# Tuning a helical minibinder against a VOC domain protein

The target is a VOC domain-containing protein from Pseudomonadota, possibly just one domain of it.

Target sequence: MKFASVRLVTQQFEALLAFYTRLSGTTATRLADGFAEVRLEGATLAISEERLVQLFNQGAATAASNRSAILEFEVADVDGTLARMEEAAAEIVMPASVMPWGNRSALLRDPDGSLVNIFSRPVAQVPST

The binder starts as this 76-residue miniprotein: NLSSRKEQILEFFEEELEVAKEKRKEGGDKAEEYAELEDLIEEAIEIVREMESDKELYKAAAPVYNAFIGYIRKIQ

Predicted complex (target, then binder):
Amino acid sequence: MKFASVRLVTQQFEALLAFYTRLSGTTATRLADGFAEVRLEGATLAISEERLVQLFNQGAATAASNRSAILEFEVADVDGTLARMEEAAAEIVMPASVMPWGNRSALLRDPDGSLVNIFSRPVAQVPST
Amino acid sequence: NLSSRKEQILEFFEEELEVAKEKRKEGGDKAEEYAELEDLIEEAIEIVREMESDKELYKAAAPVYNAFIGYIRKIQ
């Protein structure tokens, strides 16, 4: 079994897509009217208009309703990524800091209210002689 | 109602069929894949047109949509 993707359902398709393309520094792949993907290393983040779920999946998901799942992205540079997001007026929930487990982490909120964690692992130290 | 929802599903696939035809006409190295996508979309349209109740439509709509999205993911 492979964890392939998460699909976010939205009424703010262009705004949500812009948030994740800016966050990742990648371009989106637009597959259909109201359906796009941000293809990342190891997984895909899909973004779908709510109307497609209403048409094809009996309205089984509702836009802007995620209050329990936190989307987590490992990035090379948390501070640089955060600065890029701040330039677009993204909501910062927690500024960059070092967590008790050693990662550098920041917490944002996407346009639909989902929590987004960006983090980097500590750089390994080269032992001195 | 069934008639309105069926029409909206057909309109979605008919619009995507036109896009696939345009991509095929543009040529390039994926023209054959877009021709296969056209065939898949036409089959989806035929399946949806045969549905006579909301229950049948809901059962058919998800698989044909999943097939469409799955195939276009492979092209792009």

The target's site combines a helix carrying Leu52, Leu55 and Phe56, strands carrying Thr29, Leu31, Ala32, Phe35, Glu37 and Arg39, and the loop residues Asp33 and Gln58. The binder faces it with its first and third helices.

All structures and binding outcomes here are predictions from modelled interfaces, not measurements. Each design makes changes to the parent sequence, the best binder so far, and is compared with it.

## Design 1

Q: What do Q8E, F12Q, F68E and Q76N do to the starting binder?

A: They are predicted to be very harmful, and no reliable complex emerges. In the parent sequence, Phe12 rests against the target's Ala32, Leu52 and Phe56, and Phe68 also covers Ala32. Trading both rings for polar groups plausibly spoils this greasy contact, though the changes beside the target's Leu55 (position 8) and Leu31 and Arg39 (position 76) may contribute.

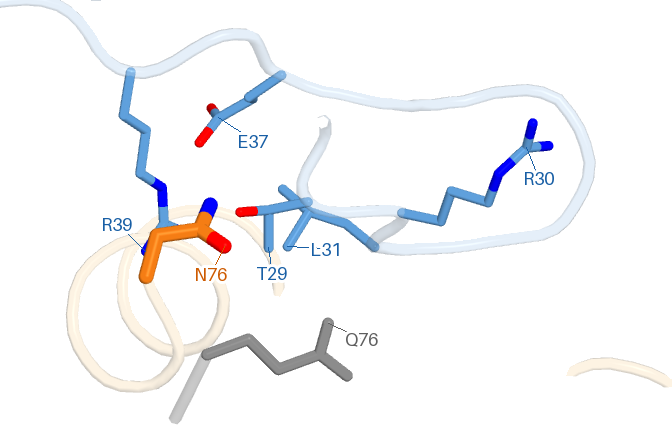
Q76N laid onto the parent's pose near target Thr29, Leu31 and Arg39, with the old side chain gray, the new one orange and target residues blue. Each close-up shows one of several predicted models, with close polar atoms joined by dashes; the text counts only contacts that most of the models share.

## Design 2

Q: How does the binder fare with R5L and I72S?

A: Predicted binding is much weaker. Arg5 only grazes the target's Gln54 and Leu55, whereas Leu5 settles against Leu55. Ser72 still meets the target's Leu31, but offers far less nonpolar surface than isoleucine, making it the likelier cause.

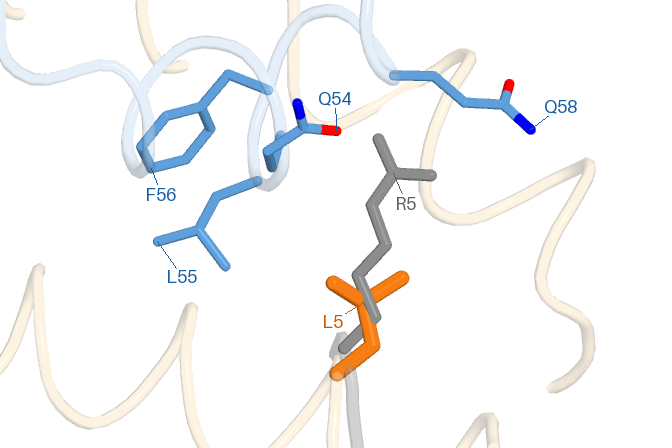
R5L beside target Gln54, Leu55 and Phe56.

## Design 3

Q: What follows from A62M, Y65R, F68V and I72Q, all in the third helix?

A: The modelled interaction gets much weaker, leaving the binder's placement uncertain. In the parent sequence, Tyr65 lies against the target's Leu52 and Phe56, Phe68 against Ala32, and Ile72 against Leu31. Charged, smaller or polar replacements probably suit these greasy partners poorly. Methionine also adds bulk where Ala62 skims the target's Phe56 and Asn57.

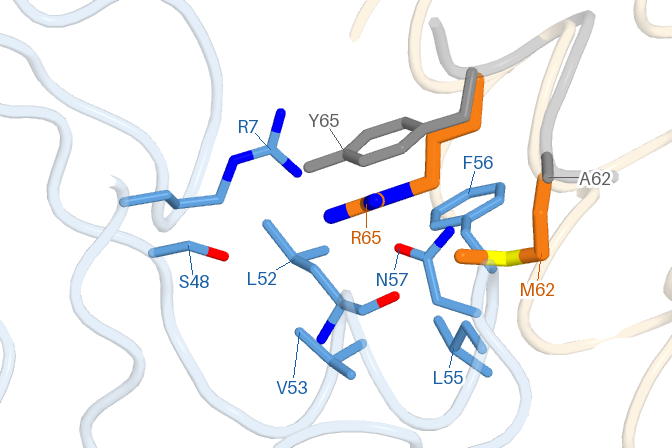
Y65R and A62M laid onto the parent's pose near target Leu52, Phe56 and Asn57.

## Design 4

Q: What is the effect of I69T with R73L?

A: The pair is predicted to weaken binding sharply, and no trustworthy arrangement is found. Ile69 normally contacts the target's Phe35, while Arg73 forms a salt bridge with the target's Glu37. Threonine is less hydrophobic and leucine has no charge to offer, so either could be responsible.

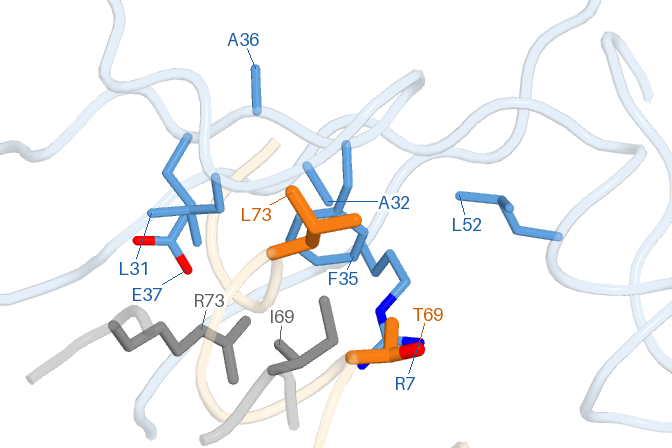
R73L and I69T laid onto the parent's pose near target Leu31, Phe35 and Glu37.

## Design 5

Q: And Q8I together with I69W?

A: Predicted binding is far weaker, with no dependable docking. Gln8 leans on the target's Leu55, a reasonable neighbour for isoleucine. Tryptophan, however, may be too bulky for the space Ile69 fills beside the target's Phe35, although this design cannot separate the two changes.

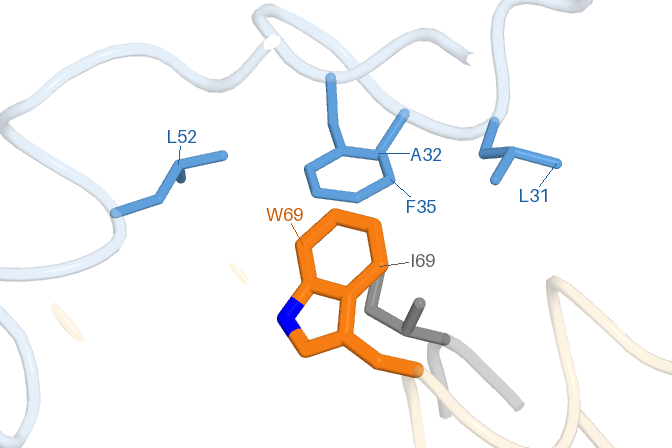
I69W near target Leu31, Ala32, Phe35 and Leu52.

## Design 6

Q: What comes of R5L, Y58Q, Y65F and Q76N?

A: The modelled interaction gets stronger, and this becomes the parent sequence. Leu5 makes fuller contact with the target's Leu55 than arginine does. Phe65, lacking tyrosine's hydroxyl, keeps the target's Phe56 and exchanges Leu52 for Phe35. The binder's new Gln58 still touches the target's Gln58. Asn76 shifts from the target's Leu31 to Thr29 while retaining a backbone hydrogen bond to Arg39.

Elsewhere, Ala62 gains a backbone hydrogen bond with the target's Phe56, Ile69 reaches the target's Leu31, and Arg73 is no longer near the like charge of the target's Arg7. No single change can claim the credit, but R5L's presence here points further toward Ser72 as the problem in design 2.

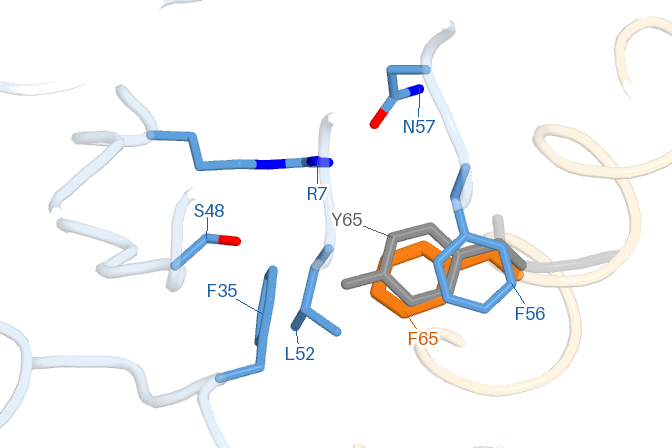
Y65F among target Phe35, Leu52 and Phe56.

## Design 7

Q: How do F13V and Q58L affect the parent sequence?

A: They are predicted to be strongly harmful. Both positions keep their target partners, Phe56 and Gln58 respectively, but the binder's Phe12 loses touch with the target's Ala32. Valine may support the neighbouring rings less well than phenylalanine, and leucine may suit a polar partner poorly. The contacts do not settle which matters.

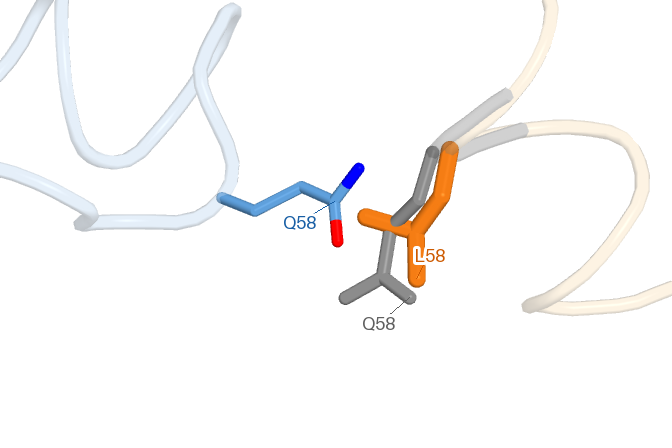
Q58L next to the target's Gln58.

## Design 8

Q: What happens with I9V, F12Y, E16M and I69K?

A: Predicted binding is much weaker, and the model cannot place the binder with confidence. Valine shortens Ile9, which meets the target's Leu55 and Phe56. Tyr12 and Lys69 bring a hydroxyl and a charge to nonpolar contacts. Methionine cannot reproduce Glu16's hydrogen bond to the backbone of the target's Asp33. Any of these could contribute.

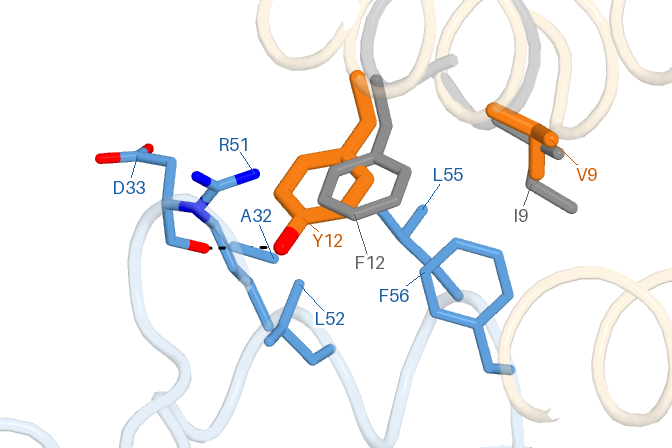
F12Y and I9V near target Ala32, Leu52, Leu55 and Phe56.

## Design 9

Q: Where do F13Y and R73P leave the binder?

A: The modelled interaction gets far weaker. Tyr13 keeps the contact with the target's Phe56. Pro73 touches the target's Leu31 and Arg39, but the salt bridge to Glu37 disappears, as do the backbone hydrogen bonds from binder positions 73 and 76 to Arg39. Proline lacks a backbone NH and may distort the helix end, making it the likelier cause.

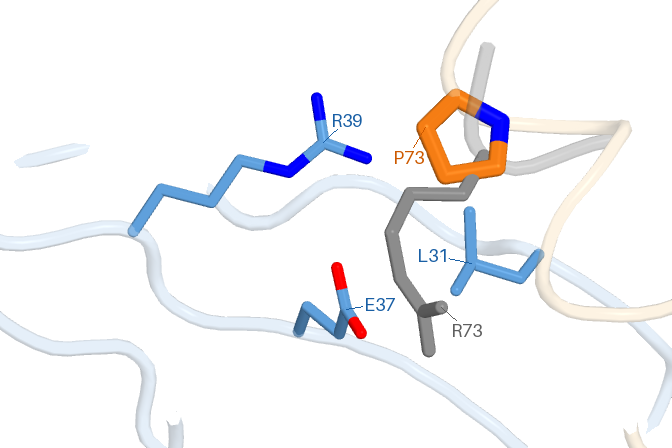
R73P beside target Leu31, Glu37 and Arg39.

## Design 10

Q: What does combining P63K and I72M do?

A: It is predicted to strengthen binding, so both changes enter the parent sequence. Met72 contacts the target's Leu31, as isoleucine does, and its flexible nonpolar chain may fit better. Position 63 has no lasting target contact either way, but removing a proline could steady the third helix. The gain comes despite Ala62 losing its backbone hydrogen bond to the target's Phe56.

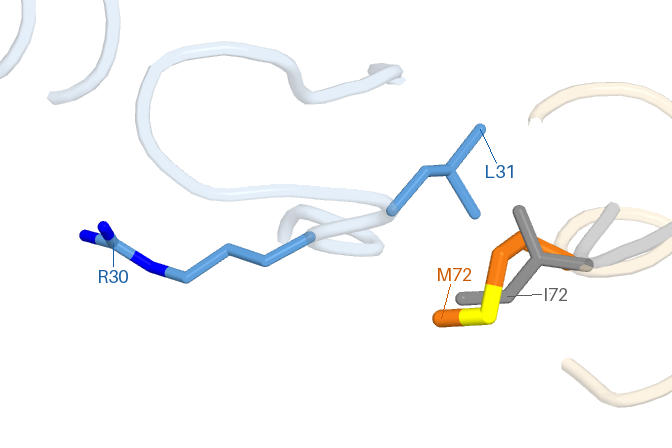
I72M beside target Arg30 and Leu31.

## Design 11

Q: What is the result of F12V, F68V, I69T and R73V?

A: Predicted binding is far weaker, without a credible bound structure. Every side chain shrinks. That probably thins the cover over the target's Ala32, Leu52 and Phe56, and over Leu31 and Phe35, while Val73 cannot pair with the target's Glu37.

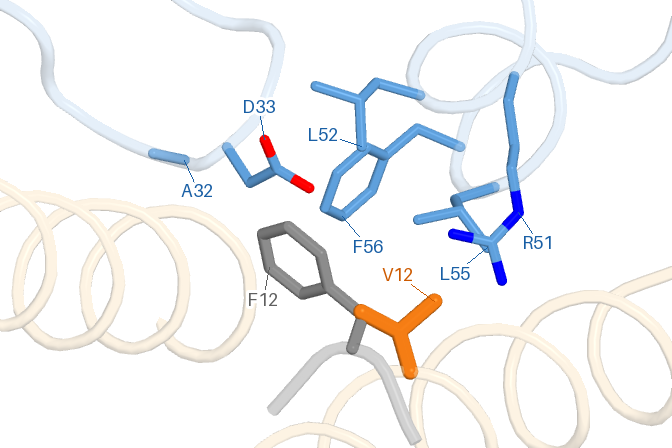
F12V near target Ala32, Leu52 and Phe56.

## Design 12

Q: What about F13V, E16G, R73G and N76D?

A: These are predicted to be very harmful, and the binding geometry becomes uncertain. Valine replaces a ring that contacts the target's Phe56. The glycines remove side chains that bond to the target's Asp33 backbone and Glu37, and may loosen both helices. Asp76 adds negative charge near the target's Thr29 and Arg39, with an effect that cannot be singled out.

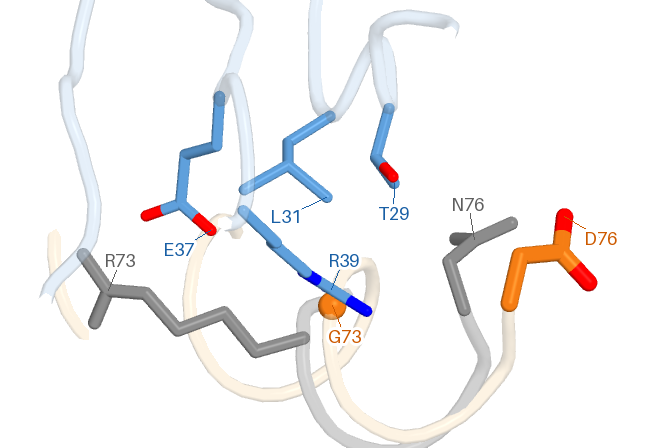
N76D and R73G laid onto the parent's pose near target Thr29, Glu37 and Arg39.

## Design 13

Q: How does the binder respond to L37I and F65Y?

A: The pair is predicted to be harmless but no help, and is not kept. Binder position 37, in the second helix, has no regular target contact. Tyr65 retains the target's Phe56 but loses Phe35, and Asn76 slips off the target's Thr29. Those lost contacts seem dispensable here.

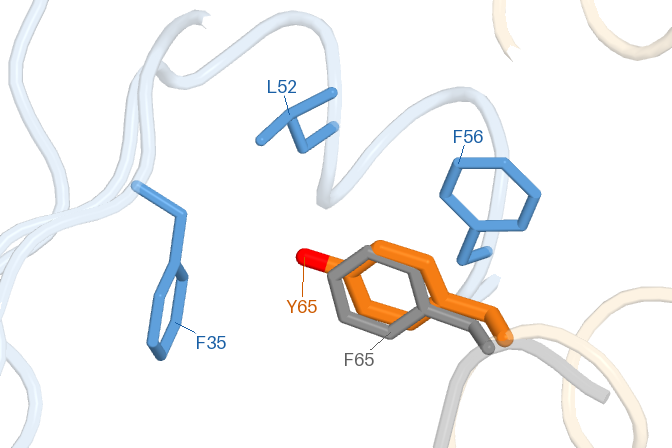
F65Y near target Phe35, Leu52 and Phe56.

## Design 14

Q: What do F13L, I69V, R73L and N76D bring?

A: The modelled interaction gets much weaker, with no convincing fit. Leu13 and Val69 stay hydrophobic but offer less surface to the target's Phe56, Leu31 and Phe35. Meanwhile the binder's tail loses a positive charge and gains a negative one, a plausible mismatch with the target's Glu37.

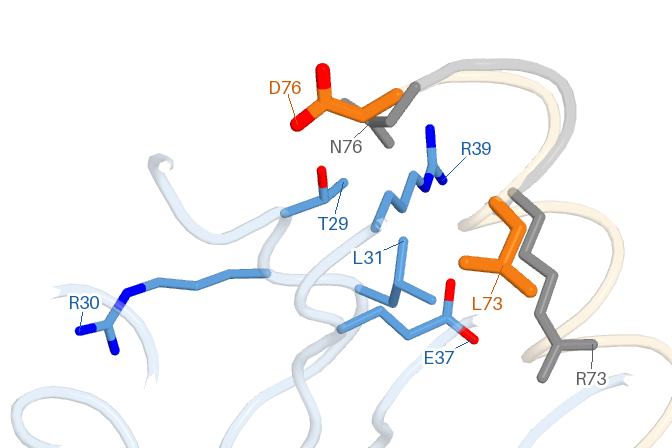
N76D and R73L laid onto the parent's pose near target Thr29, Glu37 and Arg39.

## Design 15

Q: What is the outcome of G70D and K74R?

A: Predicted binding is essentially unchanged, and the parent sequence stays. Neither position holds a contact with the target before or after, which probably explains the tolerance despite their place in the third helix.

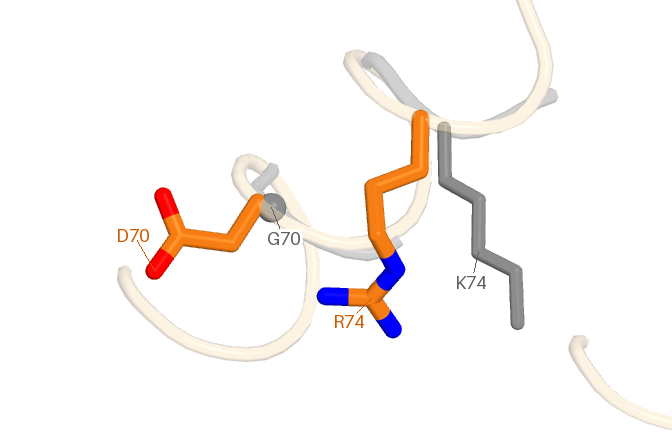
G70D and K74R, with no target residue close enough to draw.

## Design 16

Q: How do Q8D and E15G play out?

A: They are predicted to be neutral and are not carried forward. Asp8 only brushes the target's Leu55, which Gln8 contacts more fully. Gly15 removes a negative charge near the target's Asp33. Either both effects are small, or they offset each other.

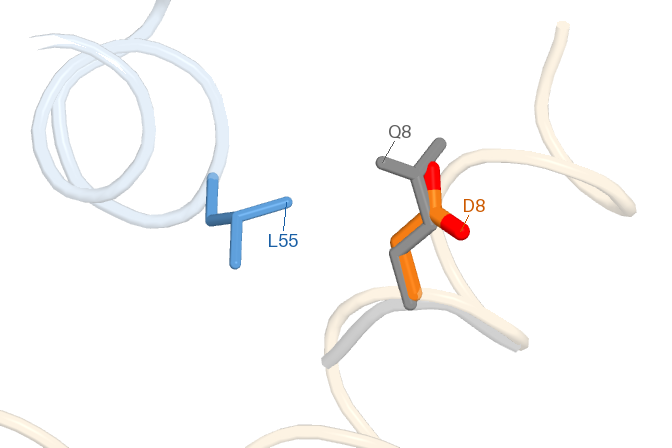
Q8D beside target Leu55.

## Design 17

Q: What follows from F12I, A61L, I69V and R73Q?

A: Together they are predicted to weaken binding greatly, and the modelled complex is unreliable. Ile12 gives up the broad ring spanning the target's Ala32, Leu52 and Phe56. Leucine may crowd the spot where Ala61 meets that same Phe56. Val69 trims the side chain facing the target's Leu31 and Phe35, and neutral Gln73 cannot form the Glu37 salt bridge.

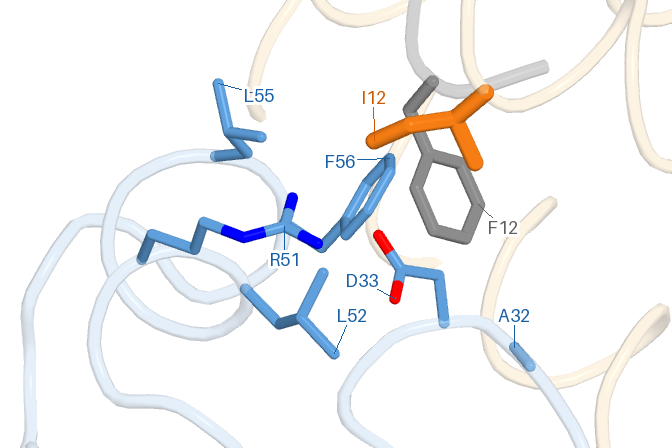
F12I near target Ala32, Leu52 and Phe56.

## Design 18

Q: What happens when Q8D is paired with F65Y?

A: The modelled interaction stays about the same, so the parent sequence stands. Asp8 again loosens the contact with the target's Leu55, and Tyr65 again keeps Phe56 while losing Phe35. Both positions appear to have some latitude.

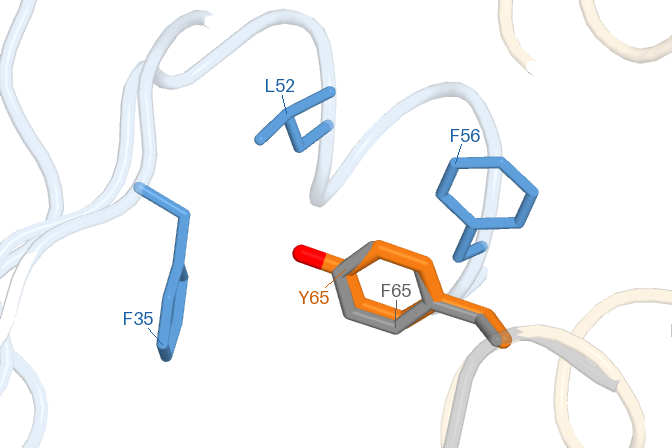
F65Y with target Phe35, Leu52 and Phe56.

## The final binder and what the target wants

Design 10 is the best overall, carrying R5L, Y58Q, P63K, Y65F, I72M and Q76N. Its predicted binding is far stronger than the starting binder's, and its interface is modelled with confidence.

Final sequence: NLSSLKEQILEFFEEELEVAKEKRKEGGDKAEEYAELEDLIEEAIEIVREMESDKELQKAAAKVFNAFIGYMRKIN

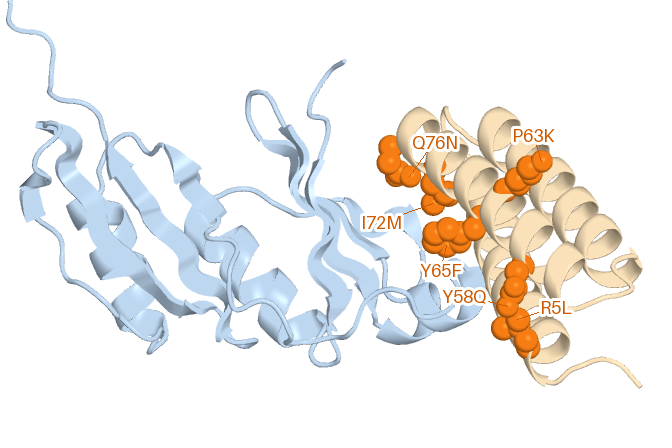
The final complex, with the target pale blue, the binder pale orange and side chains that differ from the start as orange spheres.

The predictions favor a broad hydrophobic face with polar contacts at its edges. Because changes always come in groups, each position's role is an inference.

On the binder's first helix, Leu5, Ile9, Phe12 and Phe13 cover the target's Leu52, Leu55 and Phe56, with Phe12 also reaching Ala32. On the third, the models favor small Ala61 and an aromatic ring at 65 against the target's Phe56, Phe68 against Ala32, Ile69 against Leu31 and Phe35, and a sizeable nonpolar residue such as Met72 against Leu31.

At the edges, they favor keeping Glu16 for the target's Asp33 backbone, positive Arg73 for Glu37, and a tail that can hydrogen bond to Arg39. Binder positions 8, 15, 37, 70 and 74 tolerate the changes seen in the neutral designs.

Avoid shrinking the central hydrophobic side chains, making them polar, or putting proline near the end of the third helix. Every design that replaces Phe12, Phe13, Phe68, Ile69 or Arg73 has much weaker predicted binding.